# Mutations in a minibinder for methylated-DNA--protein-cysteine methyltransferase

The target is methylated-DNA--protein-cysteine methyltransferase from Bacillales.

Target sequence: MKKTYETKIGLVLIEANDEAIQAVTITDEPVDGPENEWMKKGYQQLSEYLEGKRQQFDLPLQPQGTAFQQKVWQALKEIPFGETRTYKEVATAIGNVNASRAVGNANNKNPILIIVPCHRVIGANGKLVGYGAGLPLKEQLLTLEGAK

Starting binder: SYTMEDLDNMSKEELIAFLMMMKEKAKDDDSEDVRSFRRALEKYKENGASYDDFSDLAMEILVIMQ

The two are predicted to dock like this:
């Protein structure tokens, strides 16, 4: 099931199965599809976050990916609102200090934007490097969180 | 052995050959990381995945098996 929603950051596509949210992406193409309770809750919580009224998400998530990608995305969820981590810190957290580049690739392939907080991962010198939805959005989200 | 820079210089066909070599090297490895790698490689070959997909997978298996 998938449907687009109007938000403060533009048109957002939410995809879910009967059990969980599988994707949240930015799009230019409206999709008027069937909606379930996870998509409704996802849209509500995302809207609250973008308004500065929510800092944590309470949603079931089933992102699709390799076991390595799943480890990275799980580690991202542990980064608190308003904080950042380097790619190396995330690589260390998943038990492979040499995996910084592969971590960066997995971070950019995050299918559940914002809710899995890939925007909270930054370069070692504090620079914003790489972001699947674009650096302007990454900067906007970090500013919203007070992390920048 | 291979580096991330070596992988960056590979064509799509070279990445696929590298991935098939790593699959053979790992044929007796039953870890979840390697099982997931095998499933992803099969899916990517069947569906005509992008260069970027094969490159990402190659970097994953390189770090998993080091």
């Amino acid at each position: 099931m998938k449907k687009t929603y109007e938000t403060k950051i533009g048109l957002v596509l939410i995809e879910a199965n009967d059990e969980a949210i599988q994707a949240v992406t930015i799009t230019d193409e409206p999709v008027d599809g069937p909606e379930n309770e996870w998509m409704k809750k996802g849209y509500q919580q995302l809207s609250e976050y973008l308004e500065g009224k929510r800092q944590q998400f309470d949603l079931p998530l089933q992102p699709q990916g390799t076991a390595f990608q799943q480890k990275v995305w799980q580690a991202l969820k542990e980064i608190p609102f308003g904080e950042t981590r380097t790619y190396k810190e995330v690589a260390t957290a998943i038990g492979n200090v040499n995996a910084s580049r592969a971590v960066g690739n997995a971070n950019n392939k995050n299918p559940i934007l914002i809710i899995v907080p890939c925007h909270r991962v930054i370069g070692a010198n504090g620079k914003l490097v790489g972001y699947g939805a674009g650096l302007p959005l990454k900067e906007q989200l970090l500013t919203l969180e007070g992390a920048k | 052995s291979y580096t991330m820079e070596d992988l960056d210089n590979m064509s799509k066909e070279e990445l696929i050959a590298f991935l098939m070599m790593m699959k053979e090297k790992a044929k007796d490895d039953d870890s979840e990381d390697v099982r997931s790698f095998r499933r992803a490689l099969e899916k990517y070959k069947e569906n005509g995945a992008s260069y970027d997909d094969f490159s990402d997978l190659a970097m994953e298996i390189l770090v998993i098996m080091q």

Every structure and binding effect described here is computed, not measured.

## M59D

The M59D mutant's predicted affinity is far lower than that of the running best, the starting design. Met59, on binder helix 4, lies against target Arg101, whereas the mutant has no reliable placement. Aspartate could in principle pair with arginine, so the result suggests that nonpolar contact matters more here than charge.

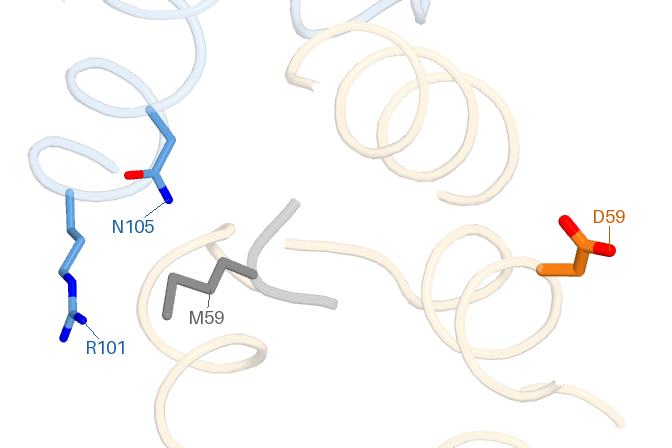
M59D overlaid on the earlier pose near target Arg101 and Asn105, with the old side chain gray, the new one orange and target residues blue. Only one of the repeated predictions is pictured each time, with dashes for its possible hydrogen bonds; some don't hold up in repeat predictions, and the text doesn't count them.

## E32N

Carrying E32N, the binder is severely impaired in modelled binding relative to the running best. Glu32, on binder helix 3, only grazes target Ala67, as does the asparagine. The mutation removes a negative charge, but the contacts do not explain the loss.

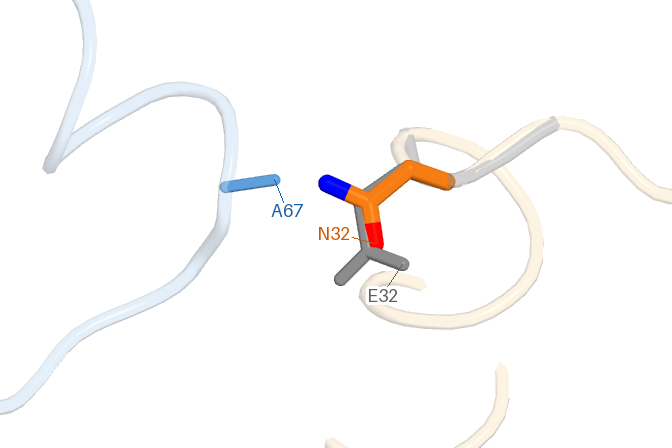
E32N beside target Ala67.

## M59W

The computed effect of M59W on binding is favorable, and this mutant becomes the running best. Tryptophan keeps methionine's contact with target Arg101 and also reaches Ala102, plausibly covering more nonpolar surface. Further along the binder, Ile64 now meets target Phe68, and Gln66 gains a hydrogen bond to target Asn98.

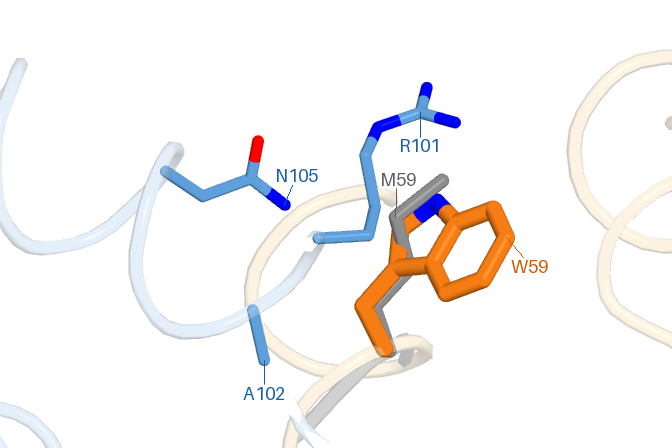
M59W with target Arg101, Ala102 and Asn105.

## M4F

With M4F, predicted binding drops sharply from the running best. Met4, on binder helix 1, brushes target Asn98, while phenylalanine finds no lasting contact. The binder shifts, so that its Trp59 leaves target Ala102 and its Val63 loses both target Phe68 and a backbone hydrogen bond to Asn96. A rigid ring may fit this edge less easily than a flexible chain.

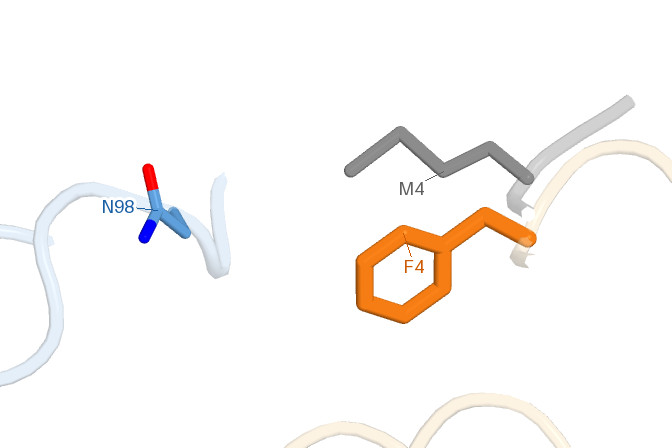
M4F near target Asn98.

## M4F and D56Y

The mutant combining M4F and D56Y has much lower computed affinity than the running best. Binder Asp56, on helix 4, rests against target Asn105 and forms a salt bridge with Lys109, but the mutant cannot be placed with confidence. Since M4F is damaging alone, the result says little about tyrosine at 56.

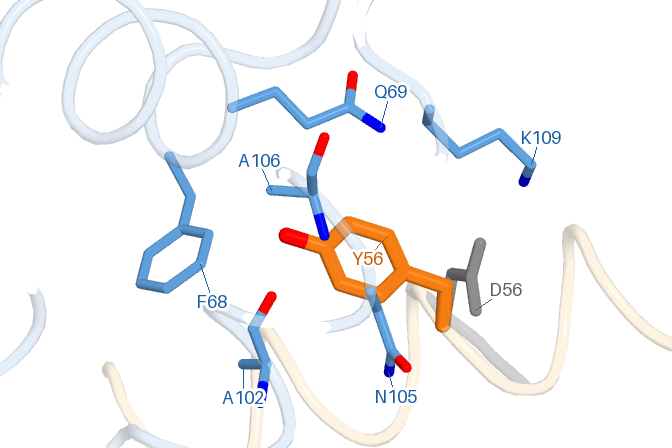
D56Y overlaid on the earlier pose, with target Phe68, Gln69, Ala102, Asn105, Ala106 and Lys109.

## D52Q and D56Y

Carrying D52Q and D56Y, the binder improves in predicted binding, and both mutations pass into the running best. Tyr56 gives up the aspartate's salt bridge, but lies along target Asn105 and Lys109 and forms a hydrogen bond to Asn108. On the same binder helix, Asp52 only skims Lys109, and Gln52 skims both Lys109 and Asn108. The bond from binder Gln66 to target Asn98 disappears.

A ring with a polar tip suits this patch of long or polar side chains, although the gain cannot be assigned to either mutation alone.

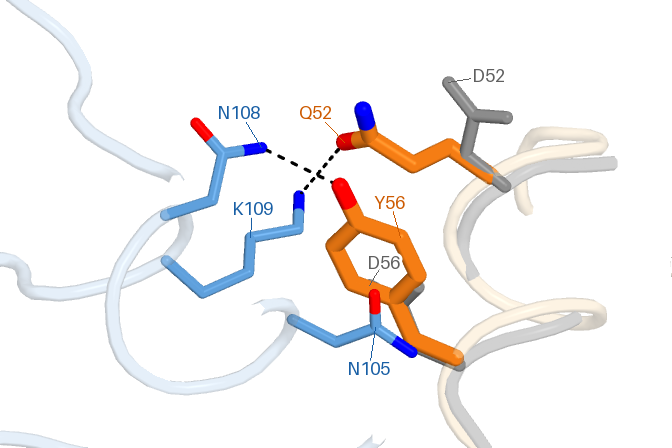
D52Q and D56Y with target Asn105, Asn108 and Lys109.

## W59D

The modelled effect of W59D is strongly unfavorable relative to the running best. Binder Trp59 covers target Arg101 and Ala102, whereas aspartate holds no steady contact and the binder adopts a different pose. As with M59D, a short, charged side chain appears unable to replace a hydrophobic one here.

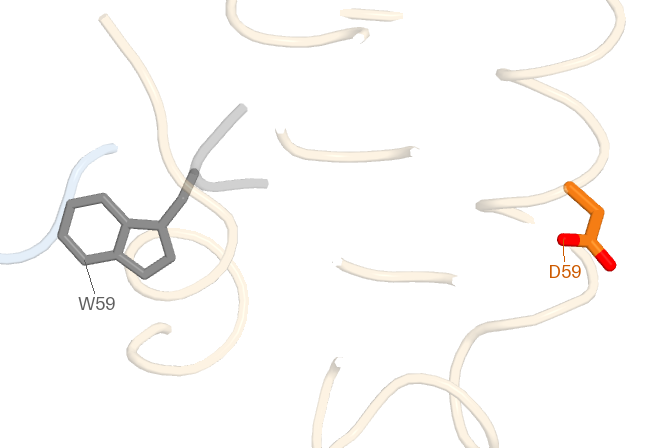
W59D with the old binder overlaid on the new pose, and no target residue near enough to be drawn.

## A40Y and Y56L

With A40Y and Y56L, binding holds roughly steady in the model, and the running best is retained. Ala40, on binder helix 3, hardly reaches target Thr66; tyrosine sits against Gly65 and Thr66 and forms a hydrogen bond to the Gly65 backbone. Binder Leu56 still touches target Asn105 and Lys109 but cannot bond to Asn108, and binder Asp53 loses its salt bridge with Lys109. Gains at one site may offset losses at the other.

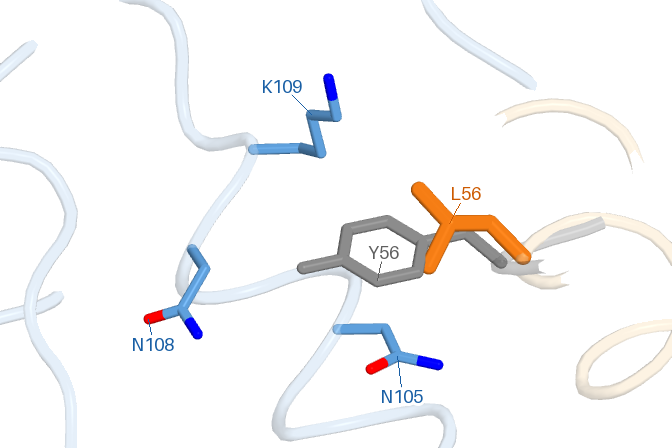
Y56L with target Asn105, Asn108 and Lys109.

## A40L and Y56F

The mutant with A40L and Y56F is predicted to bind far more weakly than the running best, and it has no dependable pose. Phenylalanine lacks the hydroxyl available to binder Tyr56 for bonding to target Asn108. Leucine at 40 adds bulk near target Thr66 without tyrosine's capacity for a hydrogen bond. An uncompensated polar loss is plausible, but the two effects are not separated.

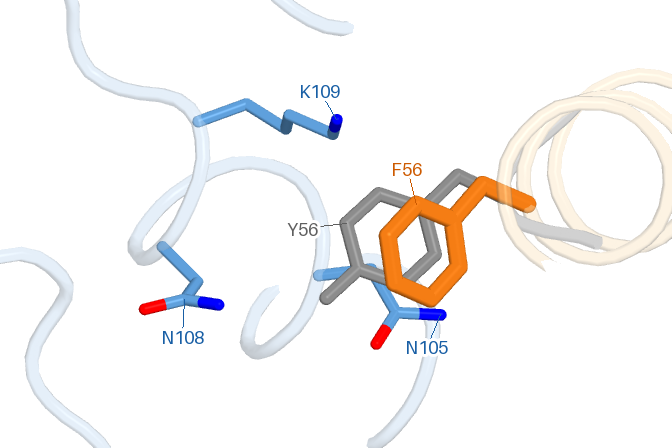
Y56F with target Asn105, Asn108 and Lys109.

## M4N and S36I

Carrying M4N and S36I, the binder falls far below the running best in computed binding, and its placement is uncertain. Ser36, on binder helix 3, sits against target Ala67 and forms a hydrogen bond to its backbone, which the bulkier isoleucine side chain cannot do. That is a likely cost, though replacing binder Met4, in light contact with target Asn98, may also contribute.

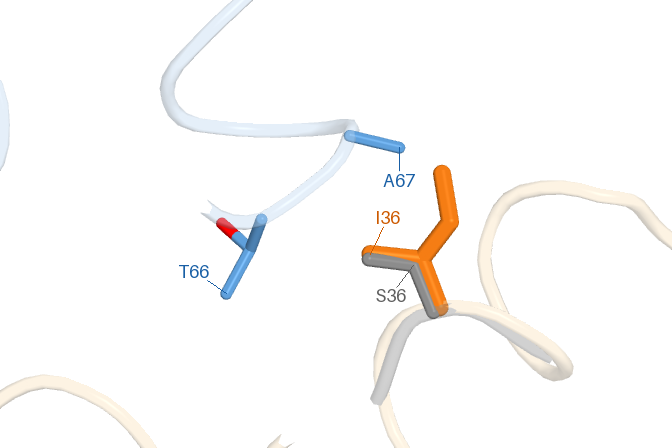
S36I overlaid on the earlier pose, with target Thr66 and Ala67.

## L57M and E60L

The joint effect of L57M and E60L on predicted binding is highly unfavorable relative to the running best. On binder helix 4, Leu57 just reaches target Thr66, while Glu60 forms a hydrogen bond to Thr66 and lies against both it and Phe68. The mutant yields no trustworthy pose. Leucine cannot supply that bond, but this pair does not show which mutation is responsible.

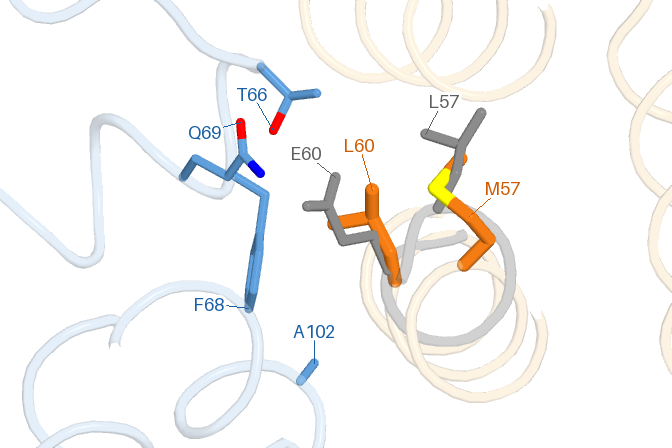
L57M and E60L with target Thr66, Phe68, Gln69 and Ala102.

## Q52D and Y56L

With Q52D and Y56L, modelled binding drops steeply from the running best, and no pose is well supported. Binder position 52 reverts to a shorter, charged side chain near target Asn108 and Lys109, while position 56 loses the means to bond to Asn108. Y56L is tolerated alongside A40Y, so either Tyr40 compensates there, Gln52 matters more than its light contacts suggest, or both.

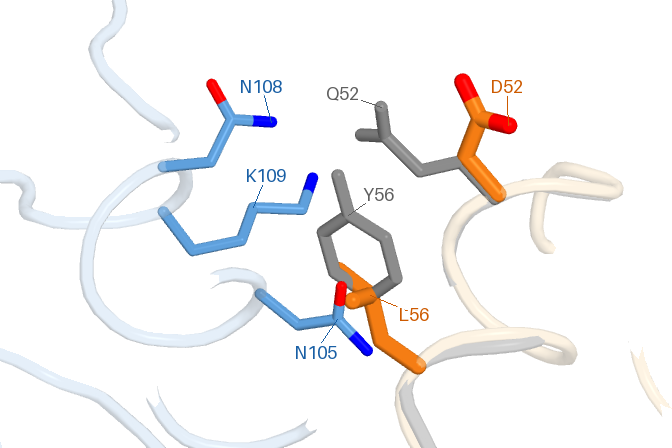
Q52D and Y56L overlaid on the earlier pose, with target Asn105, Asn108 and Lys109.

## M4F with Gln52 and Tyr56 in place

The M4F mutant's expected affinity is lower than that of the running best, though by less than on the earlier background. Phenylalanine brushes target Asn98 just as methionine does, but binder Val63 and Ile64 both lose touch with target Phe68. Again, the cost seems to arise away from the mutated site.

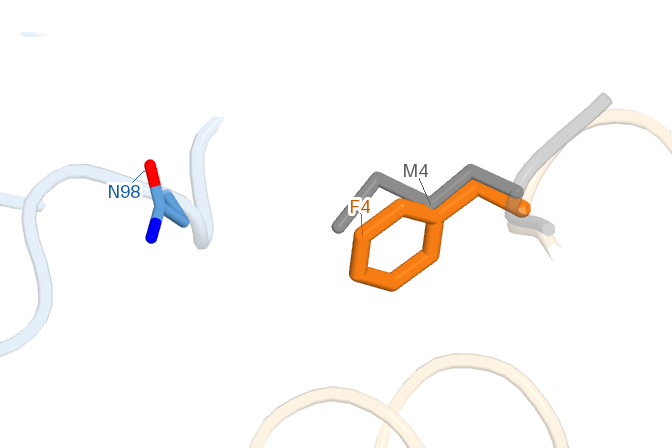
M4F beside target Asn98.

## E60F

Carrying E60F, the binder is greatly impaired in predicted binding relative to the running best, with no convincing placement. An aromatic ring might seem a good partner for target Phe68, but it adds bulk and forfeits the hydrogen bond from binder Glu60 to target Thr66. The site appears to need a polar group.

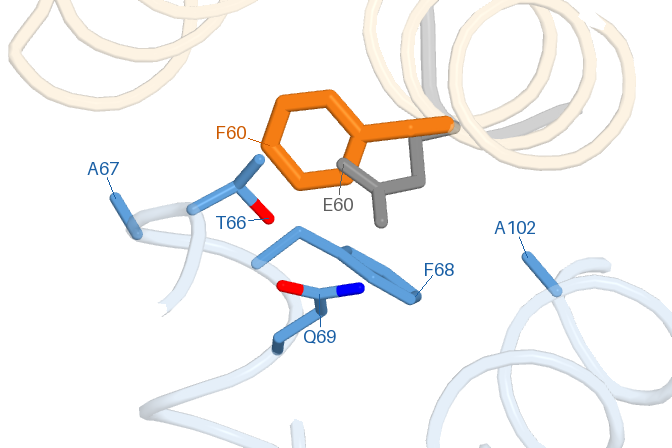
E60F overlaid on the earlier pose, with target Thr66, Ala67, Phe68, Gln69 and Ala102.

## W59L

The computed effect of W59L on binding is favorable, making this mutant the running best. Leucine touches target Arg101 and Ala102, as tryptophan does, while binder Val63 loses contact with target Phe68. The contacts alone do not account for the gain. A compact, helix-favoring hydrophobic residue may cover the same patch with an easier fit.

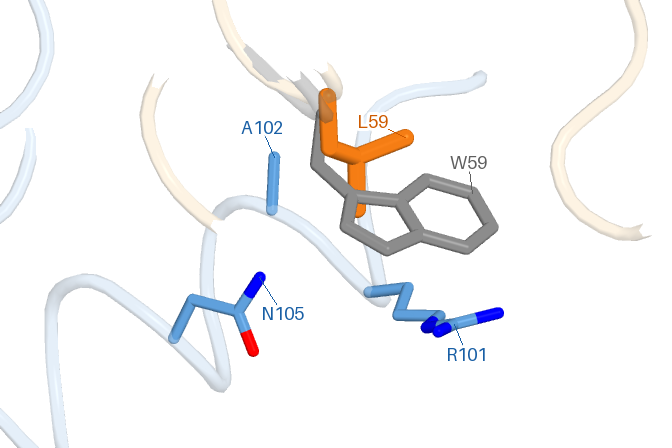
W59L with target Arg101, Ala102 and Asn105.

## L57V

With L57V, binding falls far below the running best in the model, and the pose becomes unreliable. Binder Leu57 has only marginal contact with target Thr66, which hardly explains so large an effect. Valine is shorter and less suited to helices, so it may disturb helix 4 itself.

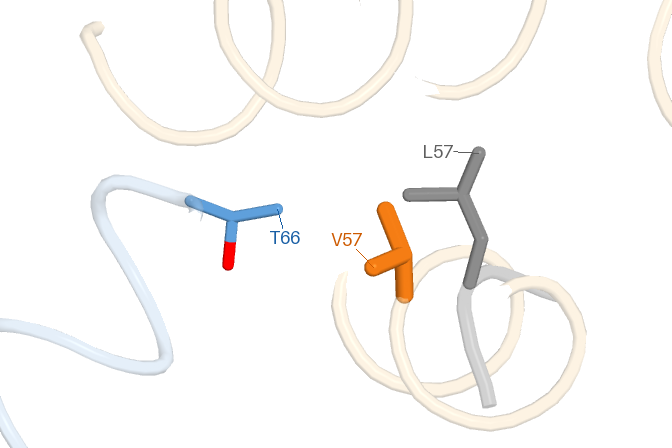
L57V overlaid on the earlier pose, with target Thr66.

## E60L

The E60L mutant's predicted affinity is far lower than that of the running best, and its position on the target is unresolved. This substitution is therefore damaging even without L57M. Leucine and phenylalanine differ in size but fare alike, supporting the inference that binder Glu60 is needed for its polar contact with target Thr66.

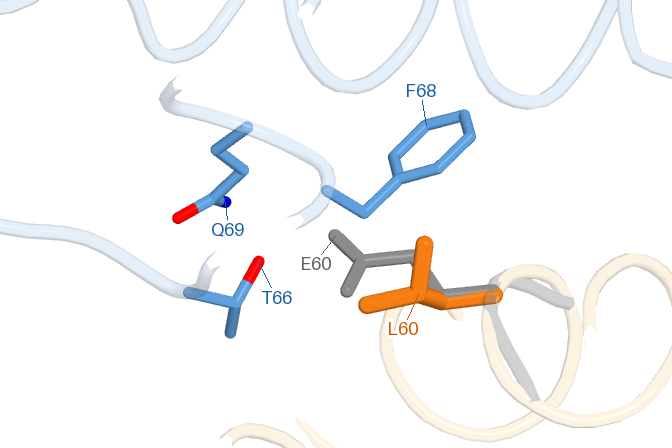
E60L overlaid on the earlier pose, with target Thr66, Phe68 and Gln69.

## D33Q

Carrying D33Q, the binder is much weaker in computed binding than the running best. Asp33, on binder helix 3, forms a salt bridge with target Lys71, whereas neutral glutamine merely grazes Ala67, Phe68 and Lys71. The lost charge pairing is the likely cause.

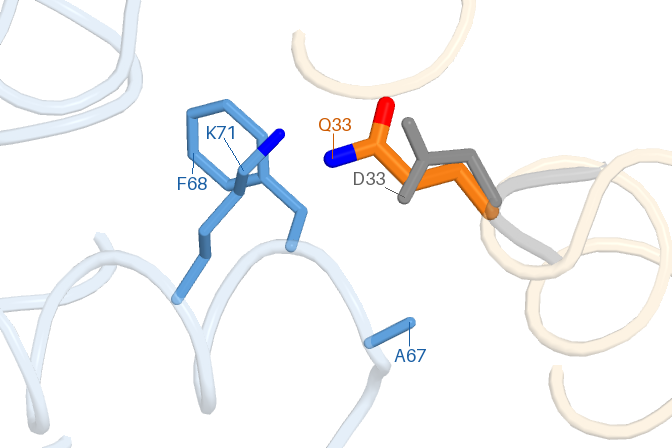
D33Q with target Ala67, Phe68 and Lys71.

## The final design

The best design overall differs from the start by D52Q, D56Y and M59L, all on helix 4. It is predicted to bind far better than the start, with a confidently modelled interface.

Final binder: SYTMEDLDNMSKEELIAFLMMMKEKAKDDDSEDVRSFRRALEKYKENGASYQDFSYLALEILVIMQ

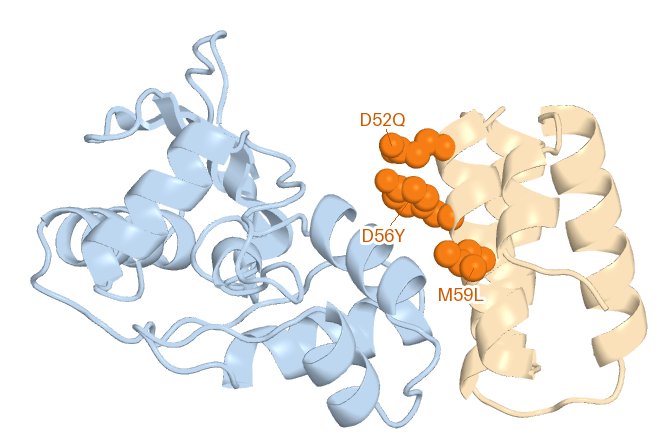
The whole final complex, with the target pale blue, the binder pale orange and the side chains that differ from the start as orange spheres.

## What the target wants from a binder

The predictions favor an interface carried mainly by binder helix 4. Position 59 calls for a hydrophobic side chain against target Arg101 and Ala102, with leucine preferred to tryptophan, and tryptophan to methionine. Tyr56 and Gln52 are favored as a pair: in the final model, tyrosine spans target Asn105 and Lys109 and bonds to Asn108, while glutamine forms a hydrogen bond to Lys109.

The predictions also favor keeping the polar anchors: binder Glu60 at target Thr66, binder Asp33 at target Lys71 and, less certainly, binder Ser36 at the target Ala67 backbone. Other binder contacts are present but not tested by mutation. Asp8 and Asp53 form salt bridges with target Arg101 and Lys109, respectively; Val63 meets target Ala99 and bonds through backbone to Asn96; and Ile64 rests against target Phe68.

The models disfavor aspartate at 59, leucine or phenylalanine at 60, and neutral glutamine at 33. They also warn against treating lightly contacting binder residues as free to change: Glu32, Leu57 and Met4, which finally lies against target Arg101, each fare better than the single substitution tried in their place.